# Nanobody variants against an M15 family peptidase

Target, an M15 family peptidase from a Desulfobacterales bacterium (possibly one domain of it): MPNLTERDMLRLATCDVRWQMLLPKIAEKMWLMVIGGHRNEEKQNEAFRNGLTQVRWPNSKHNLEPSLAVDLAPLPLDWKNTRHFFELAAHVWAESLKNDVSVIWGGSFSFGDYGHFELR

Starting nanobody (VHH): DVQLVESGGGLVQAGGSLRLSCAASGFTVNDSHMYWGRQAPGKGREWVSGIKAGSDSTAYASSVKGRFTISRDNAKNTLYLQMNNLKPEDTALYYCARLDDDDPFKPRQYWGQGTQVTVSS

Backbone model:
Amino acid sequence: MPNLTERDMLRLATCDVRWQMLLPKIAEKMWLMVIGGHRNEEKQNEAFRNGLTQVRWPNSKHNLEPSLAVDLAPLPLDWKNTRHFFELAAHVWAESLKNDVSVIWGGSFSFGDYGHFELR
Amino acid sequence: DVQLVESGGGLVQAGGSLRLSCAASGFTVNDSHMYWGRQAPGKGREWVSGIKAGSDSTAYASSVKGRFTISRDNAKNTLYLQMNNLKPEDTALYYCARLDDDDPFKPRQYWGQGTQVTVSS
């Protein structure tokens, strides 16, 4: 299975080197896309206005440079298929444990941000 | 304007083959994640197969793996689904879909009108 597209890699390049190390390995196991990494002030505020995040700039891990957070989605994309997002989270968790990286999954948040992953 | 037009459906006996086409306009097929889905009467949409933008990365639903093959022809801006060893349970309206992820905050899916595939026993 091909790993990451050029677009996925551009988005991943805005993230902490730990994400850059983990994501290609995760993509070997599961068909996924990288939705985003770093968000500057303008992009964070746009995401907030559109209801895509509950956090204003600069309070998101996405706002750091490089970003400590990454947004992922399993393919095929179906935002209502929560089982598919749990499968994605399981692959992220397994790879993070193998590489001694502490990861928090947004699916455990009260808001239920199933595509969001961040470093501790 | 984005358009997806499916063709190639029809009536076929179990064990037979069909090749579906999806002619795309308003975007470059190779620049988007592309999918085939299907919907049988009275059921929800089911993902069938996909191909990632700019690559040969493909994936298939377990129910069709080994029987169906997705491909694209970039010169014709067209997506294909080769369906072999068809079964009555493959009977459905088949449609192609585009995932536009240019806006990372608002990935959008577009669907064609579909082409009917009916597999008789």

The site included the target's N-terminal loop and helix (Asn3 to Arg11), the stretch from Trp31 to Arg39, and the loop at Leu75 to Leu77. In the starting complex, binder CDR2 lay by target Asn3 and Trp31. In CDR3, Asp101 and Asp102 paired with arginines of the target helix, Phe105 rested on target Arg39 and Leu52, and Gln109 reached the backbone of target Leu77. Residues are numbered sequentially along each chain, not by an antibody scheme.

All structures and effects on binding were computed by a predictive model, not measured. Each mutant was made from, and compared with, the current lead, which at first was the starting nanobody.

Mutant 1. With aspartate in place of Ser55 in CDR2, predicted affinity fell. The serine had only grazed target Pro2, and the mutant could not be placed reliably on the target. A negative charge may have been unwelcome there, but no contacts were available to show why.

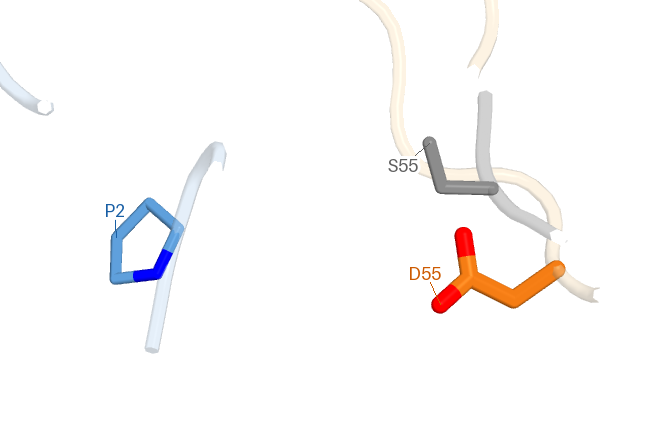
Aspartate (orange) in place of Ser55 (gray), with target Pro2 (blue). Throughout, dashed lines are the polar contacts of just the one model drawn; only those that persist from model to model count as bonds in the text.

Mutant 2. Tryptophan in place of Phe105 in CDR3 left predicted affinity about the same. The larger ring kept target Leu52 and exchanged target Arg39 for Ile35 and Asp71. This surface apparently accepted either aromatic side chain, and phenylalanine stayed.

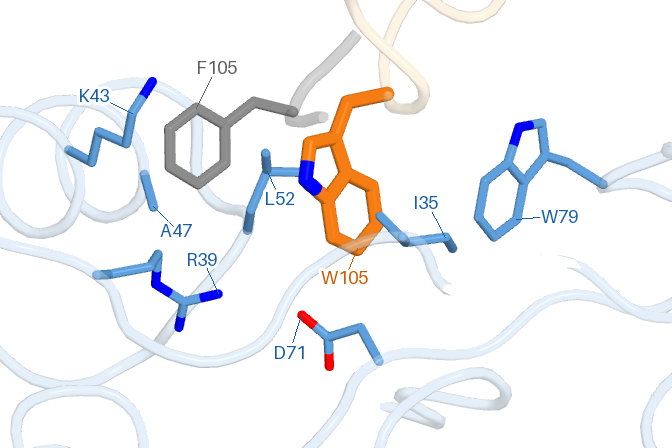
Tryptophan in place of Phe105, with target Ile35, Arg39, Leu52 and Asp71.

Mutant 3. Arginine in place of Lys106 in CDR3 was neither favored nor disfavored by the calculation. Lysine had brushed target Asn50, whereas arginine lay against target Leu52. The charge was conserved, and the added packing seemed to count for little.

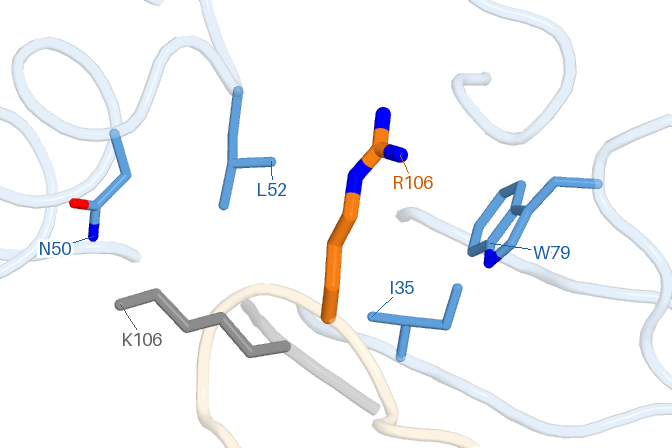
Arginine in place of Lys106, with target Asn50 and Leu52.

Mutant 4. The predicted effect of asparagine in place of Ser57 in CDR2 was neutral. Serine had hydrogen-bonded to target Trp31, while asparagine bonded to and leaned on target Asn3. One polar contact plausibly made up for the other.

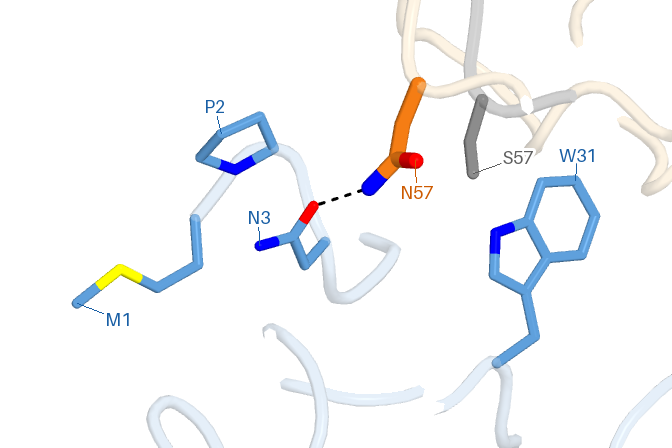
Asparagine in place of Ser57, with target Asn3 and Trp31.

Mutant 5. Glycine in place of Asp31 in CDR1, together with arginine in place of Ser57, made the nanobody less likely to bind, by the model. Binder Asp31 had made no consistent contact, and Ser57 had bonded to target Trp31. No dependable complex emerged, so the loss could not be assigned to either mutation. The starting nanobody remained the current lead.

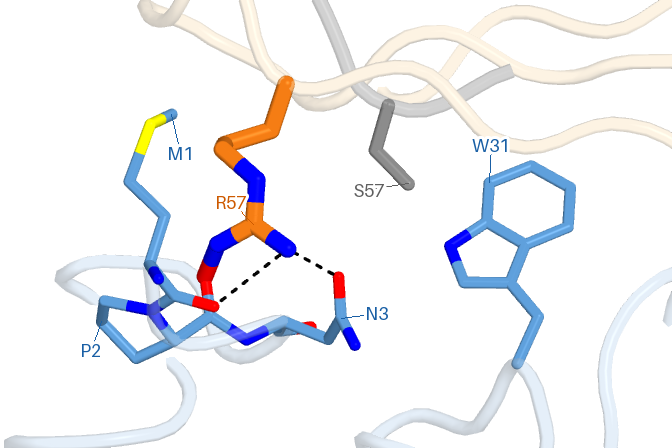
Arginine in place of Ser57, with target Met1, Pro2, Asn3 and Trp31.

Mutant 6. With glutamate in place of Asp102 and tyrosine in place of Gln109, both in CDR3, predicted affinity rose sharply. Position 102 traded its salt bridge with target Arg7 for packing against that residue, and its backbone bonded to target Arg11. Tyrosine preserved glutamine's hydrogen bond to the backbone of target Leu77 and also packed against that leucine, a natural partner for an aromatic ring. Elsewhere, binder His33 reached target Leu75, while binder Lys52 lost its salt bridge with target Asp8. Neither mutation could be credited alone, and both were carried forward in the current lead.

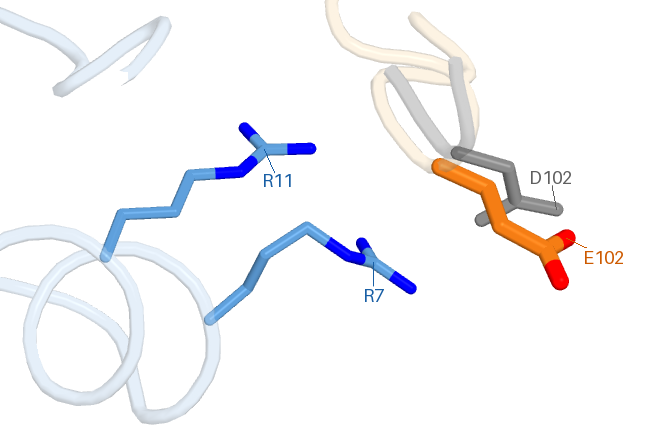
Glutamate in place of Asp102, with target Arg7 and Arg11.

Mutant 7. Tryptophan in place of Glu102 was disfavored by the calculation. It still lay against target Arg7, but its backbone no longer bonded to target Arg11, which now formed a salt bridge with binder Asp101. The bulky ring may have shifted the loop against the helix.

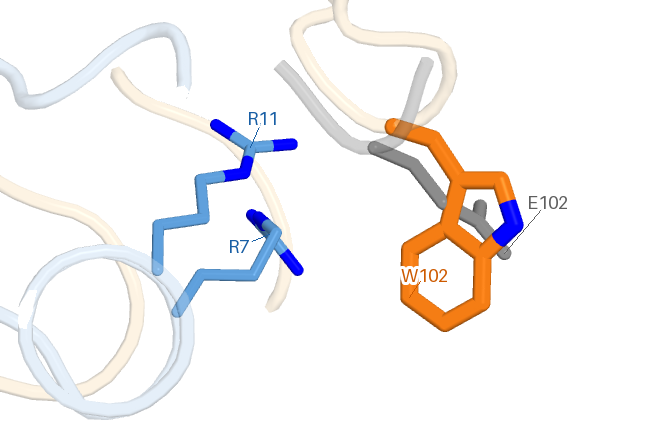
Tryptophan in place of Glu102, with target Arg7 and Arg11.

Mutant 8. Predicted affinity was lower with arginine in place of Phe105. The phenyl ring had nestled among target Arg39, Lys43, Glu46, Ala47 and Leu52. Arginine touched target Ile35 and Leu52 and formed a salt bridge with Asp71, but brought its positive charge close to target Arg39. That repulsion and the lost packing, including binder Leu99 against target Leu77, probably outweighed the ion pair.

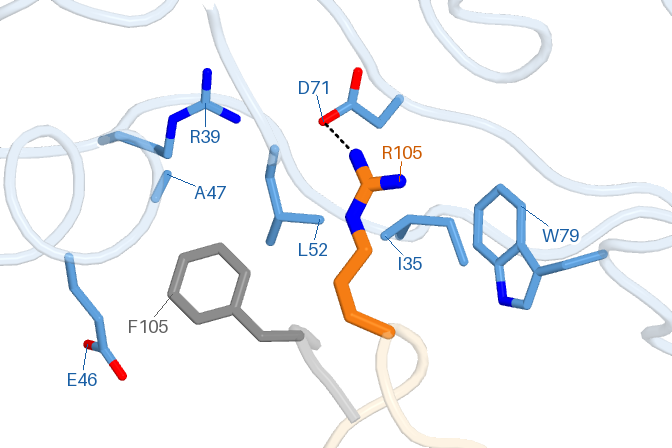
Arginine in place of Phe105, with target Ile35, Arg39, Leu52 and Asp71.

Mutant 9. Alanine in place of Gly50 in CDR2, combined with serine in place of Asp101 in CDR3, had a strongly negative predicted effect. Glycine had scarcely met target Trp31. The aspartate, although near target Asp8, had supplied a salt bridge to target Arg7, a backbone hydrogen bond to Arg11 and packing against Met33. The model found no convincing arrangement for the mutant. Loss of the salt bridge was a plausible cause, though the alanine may have contributed.

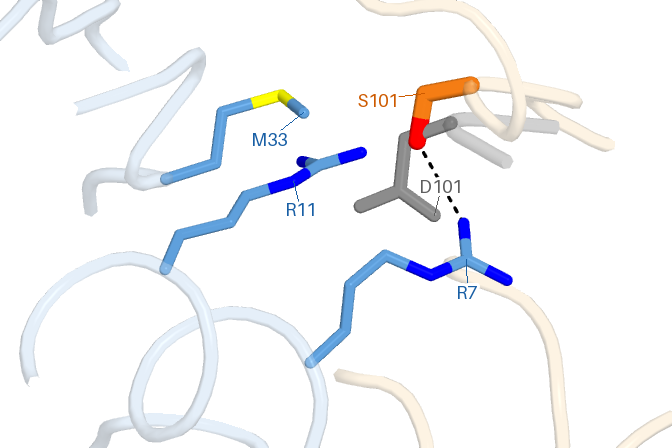
Serine in place of Asp101, with target Arg7, Arg11 and Met33.

Mutant 10. Lysine in place of Ala53 in CDR2 and tyrosine in place of Asp101 made binding far less likely, by the model. Alanine had lightly touched target Thr5, and the mutant's own contacts were uncertain. Tyrosine removed the charge that paired with target Arg7, which again suggested a role for binder Asp101, but its effect could not be separated from the lysine's.

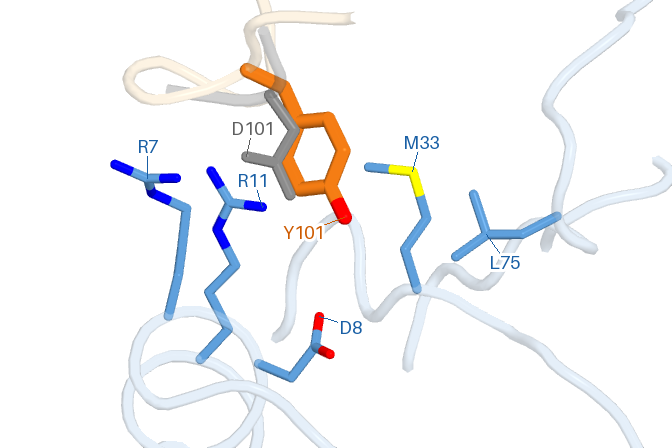
Tyrosine in place of Asp101, overlaid on the earlier design's pose, with target Arg7, Asp8, Arg11 and Met33.

Mutant 11. Arginine in place of Ser55 was favored by the calculation and joined the current lead. Where serine had hardly reached target Pro2, arginine lay along target Pro2 and Thr5 and hydrogen-bonded to the backbone of Leu4. A long hydrogen-bond donor seemed to suit this loop, consistent with the earlier loss from the short, acidic aspartate.

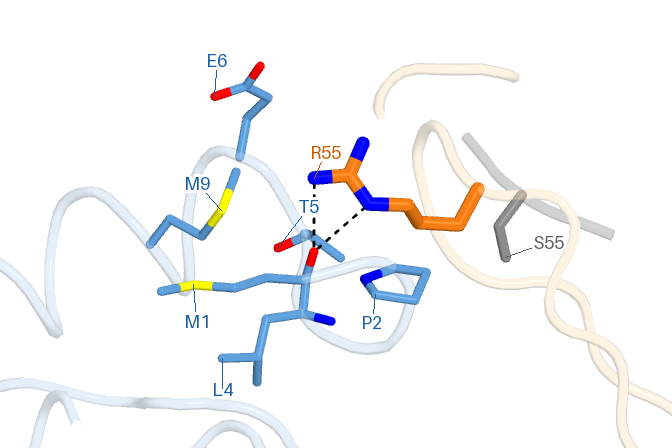
Arginine in place of Ser55, with target Pro2, Leu4 and Thr5.

Mutant 12. With glutamine in place of Glu102, predicted affinity was essentially unchanged. Packing against target Arg7 disappeared, but the backbone hydrogen bond to target Arg11 survived. Together with the tryptophan result, this suggested that the backbone bond mattered more than the charge. Glutamate was retained.

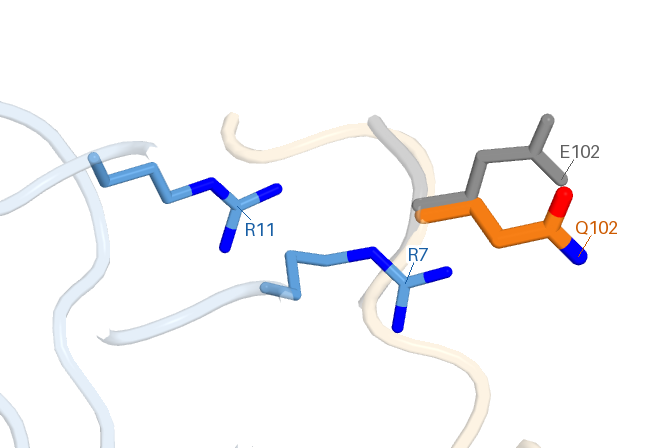
Glutamine in place of Glu102, with target Arg7 and Arg11.

Mutant 13. Isoleucine in place of Phe105, with tryptophan in place of Tyr109, was strongly disfavored by the calculation. Of the phenyl ring's broad set of partners, isoleucine kept only target Leu52. Tryptophan maintained both the packing and the hydrogen bond at target Leu77 and added target Pro76. The contacts pointed toward position 105, although neither mutation was tested alone.

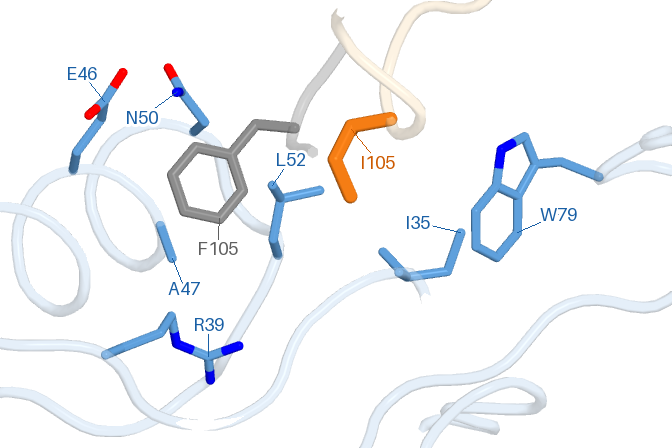
Isoleucine in place of Phe105, with target Arg39, Glu46, Ala47 and Leu52.

Mutant 14. Predicted affinity fell steeply with phenylalanine in place of Tyr109. The mutation removed only the hydroxyl group, yet the model no longer settled on a credible complex. The likeliest explanation was loss of the hydrogen bond to the backbone of target Leu77, which glutamine, tyrosine and tryptophan had all made.

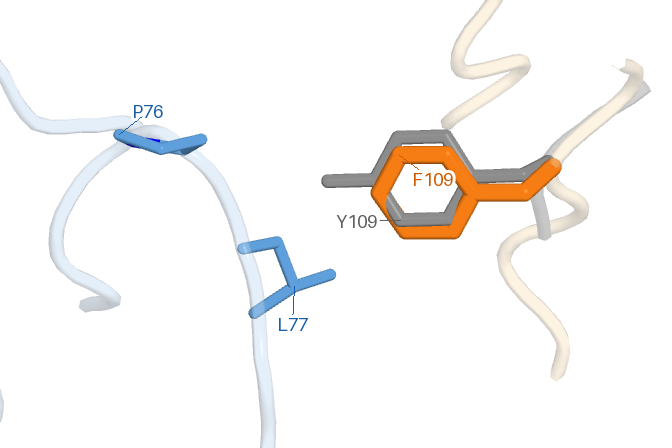
Phenylalanine in place of Tyr109, with target Pro76 and Leu77.

Mutant 15. Glutamate in place of Asp103 in CDR3 gave higher predicted affinity and was carried forward. Both acids sat near the like charge of target Glu46, so the local contact did not explain the gain. Elsewhere, the backbone of binder Asp31 bonded to target Arg7, binder Pro104 moved from target Ile35 to Arg11, and binder Phe105 made a backbone-to-backbone hydrogen bond with target Ile35. CDR2 lost hydrogen bonds to target Trp31 and Leu32. The longer side chain may have let CDR3 settle differently.

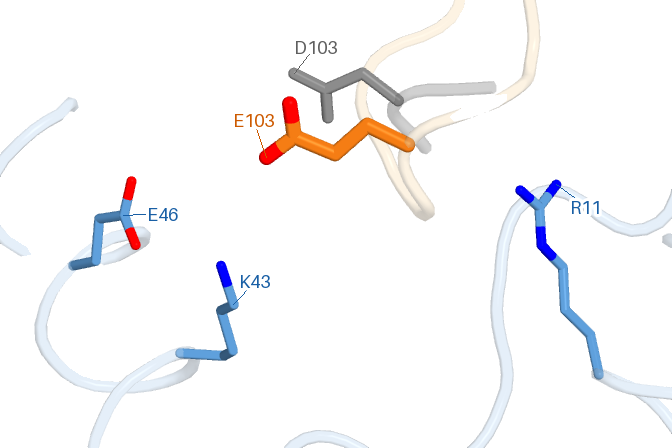
Glutamate in place of Asp103, with target Arg11, Lys43 and Glu46.

Mutant 16. With valine in place of Lys52 in CDR2, predicted affinity was much lower. Valine still touched target Trp31 but could not reproduce lysine's hydrogen bond to the backbone of target Asn3. The bond between binder Asp31 and target Arg7 also vanished. The position appeared to need reach and a polar tip as well as hydrophobic contact.

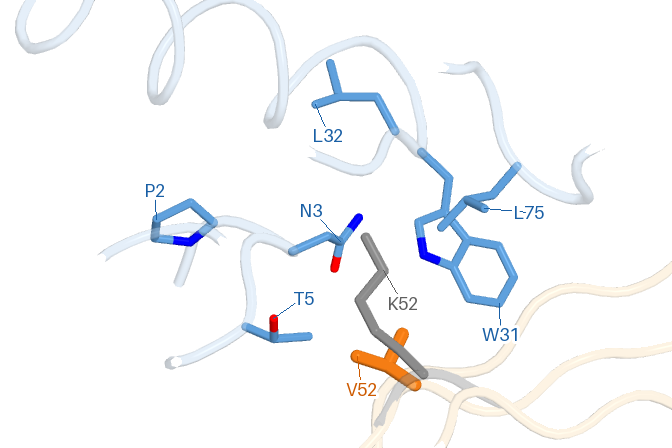
Valine in place of Lys52, with target Asn3, Trp31 and Leu32.

The best design overall was mutant 15, whose predicted affinity was far higher than the starting nanobody's and whose interface was modelled with confidence. It carried arginine in place of Ser55, glutamate in place of both Asp102 and Asp103, and tyrosine in place of Gln109.

Final nanobody: DVQLVESGGGLVQAGGSLRLSCAASGFTVNDSHMYWGRQAPGKGREWVSGIKAGRDSTAYASSVKGRFTISRDNAKNTLYLQMNNLKPEDTALYYCARLDDEEPFKPRYYWGQGTQVTVSS

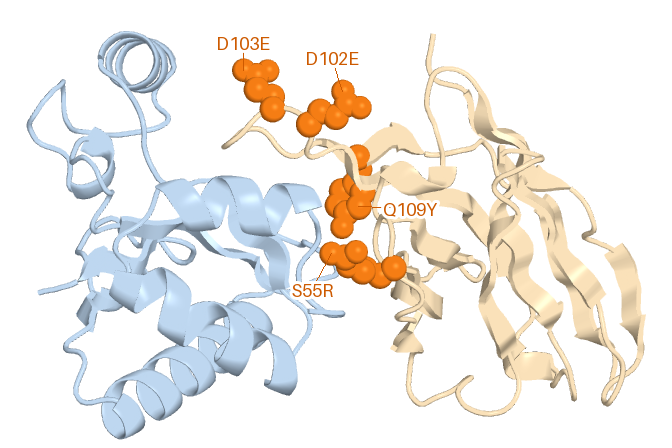
The final complex, with the target pale blue, the binder pale orange and the side chains that differ from the start as orange spheres.

Against this target, the predictions favored side chains that could donate hydrogen bonds to loop backbone: binder Lys52 to target Asn3, Arg55 to target Leu4, and Tyr109 to target Leu77. They also favored an aromatic residue at binder position 105, where phenylalanine finally lay against target Ile35 to Gly37, Arg39, His62 and Asp71. Facing the target's arginine-bearing helix, the preferred designs kept Asp101, although it was only ever changed alongside another residue. Glutamate or glutamine served at binder position 102, and glutamate was preferred to aspartate at 103.

In the binder, the calculation disfavored valine at 52, aspartate at 55, tryptophan at 102, arginine at 105 and phenylalanine at 109. Among single mutations, the largest predicted losses came from removing the hydrogen-bonding groups at 52 and 109, which made these the clearest changes to avoid.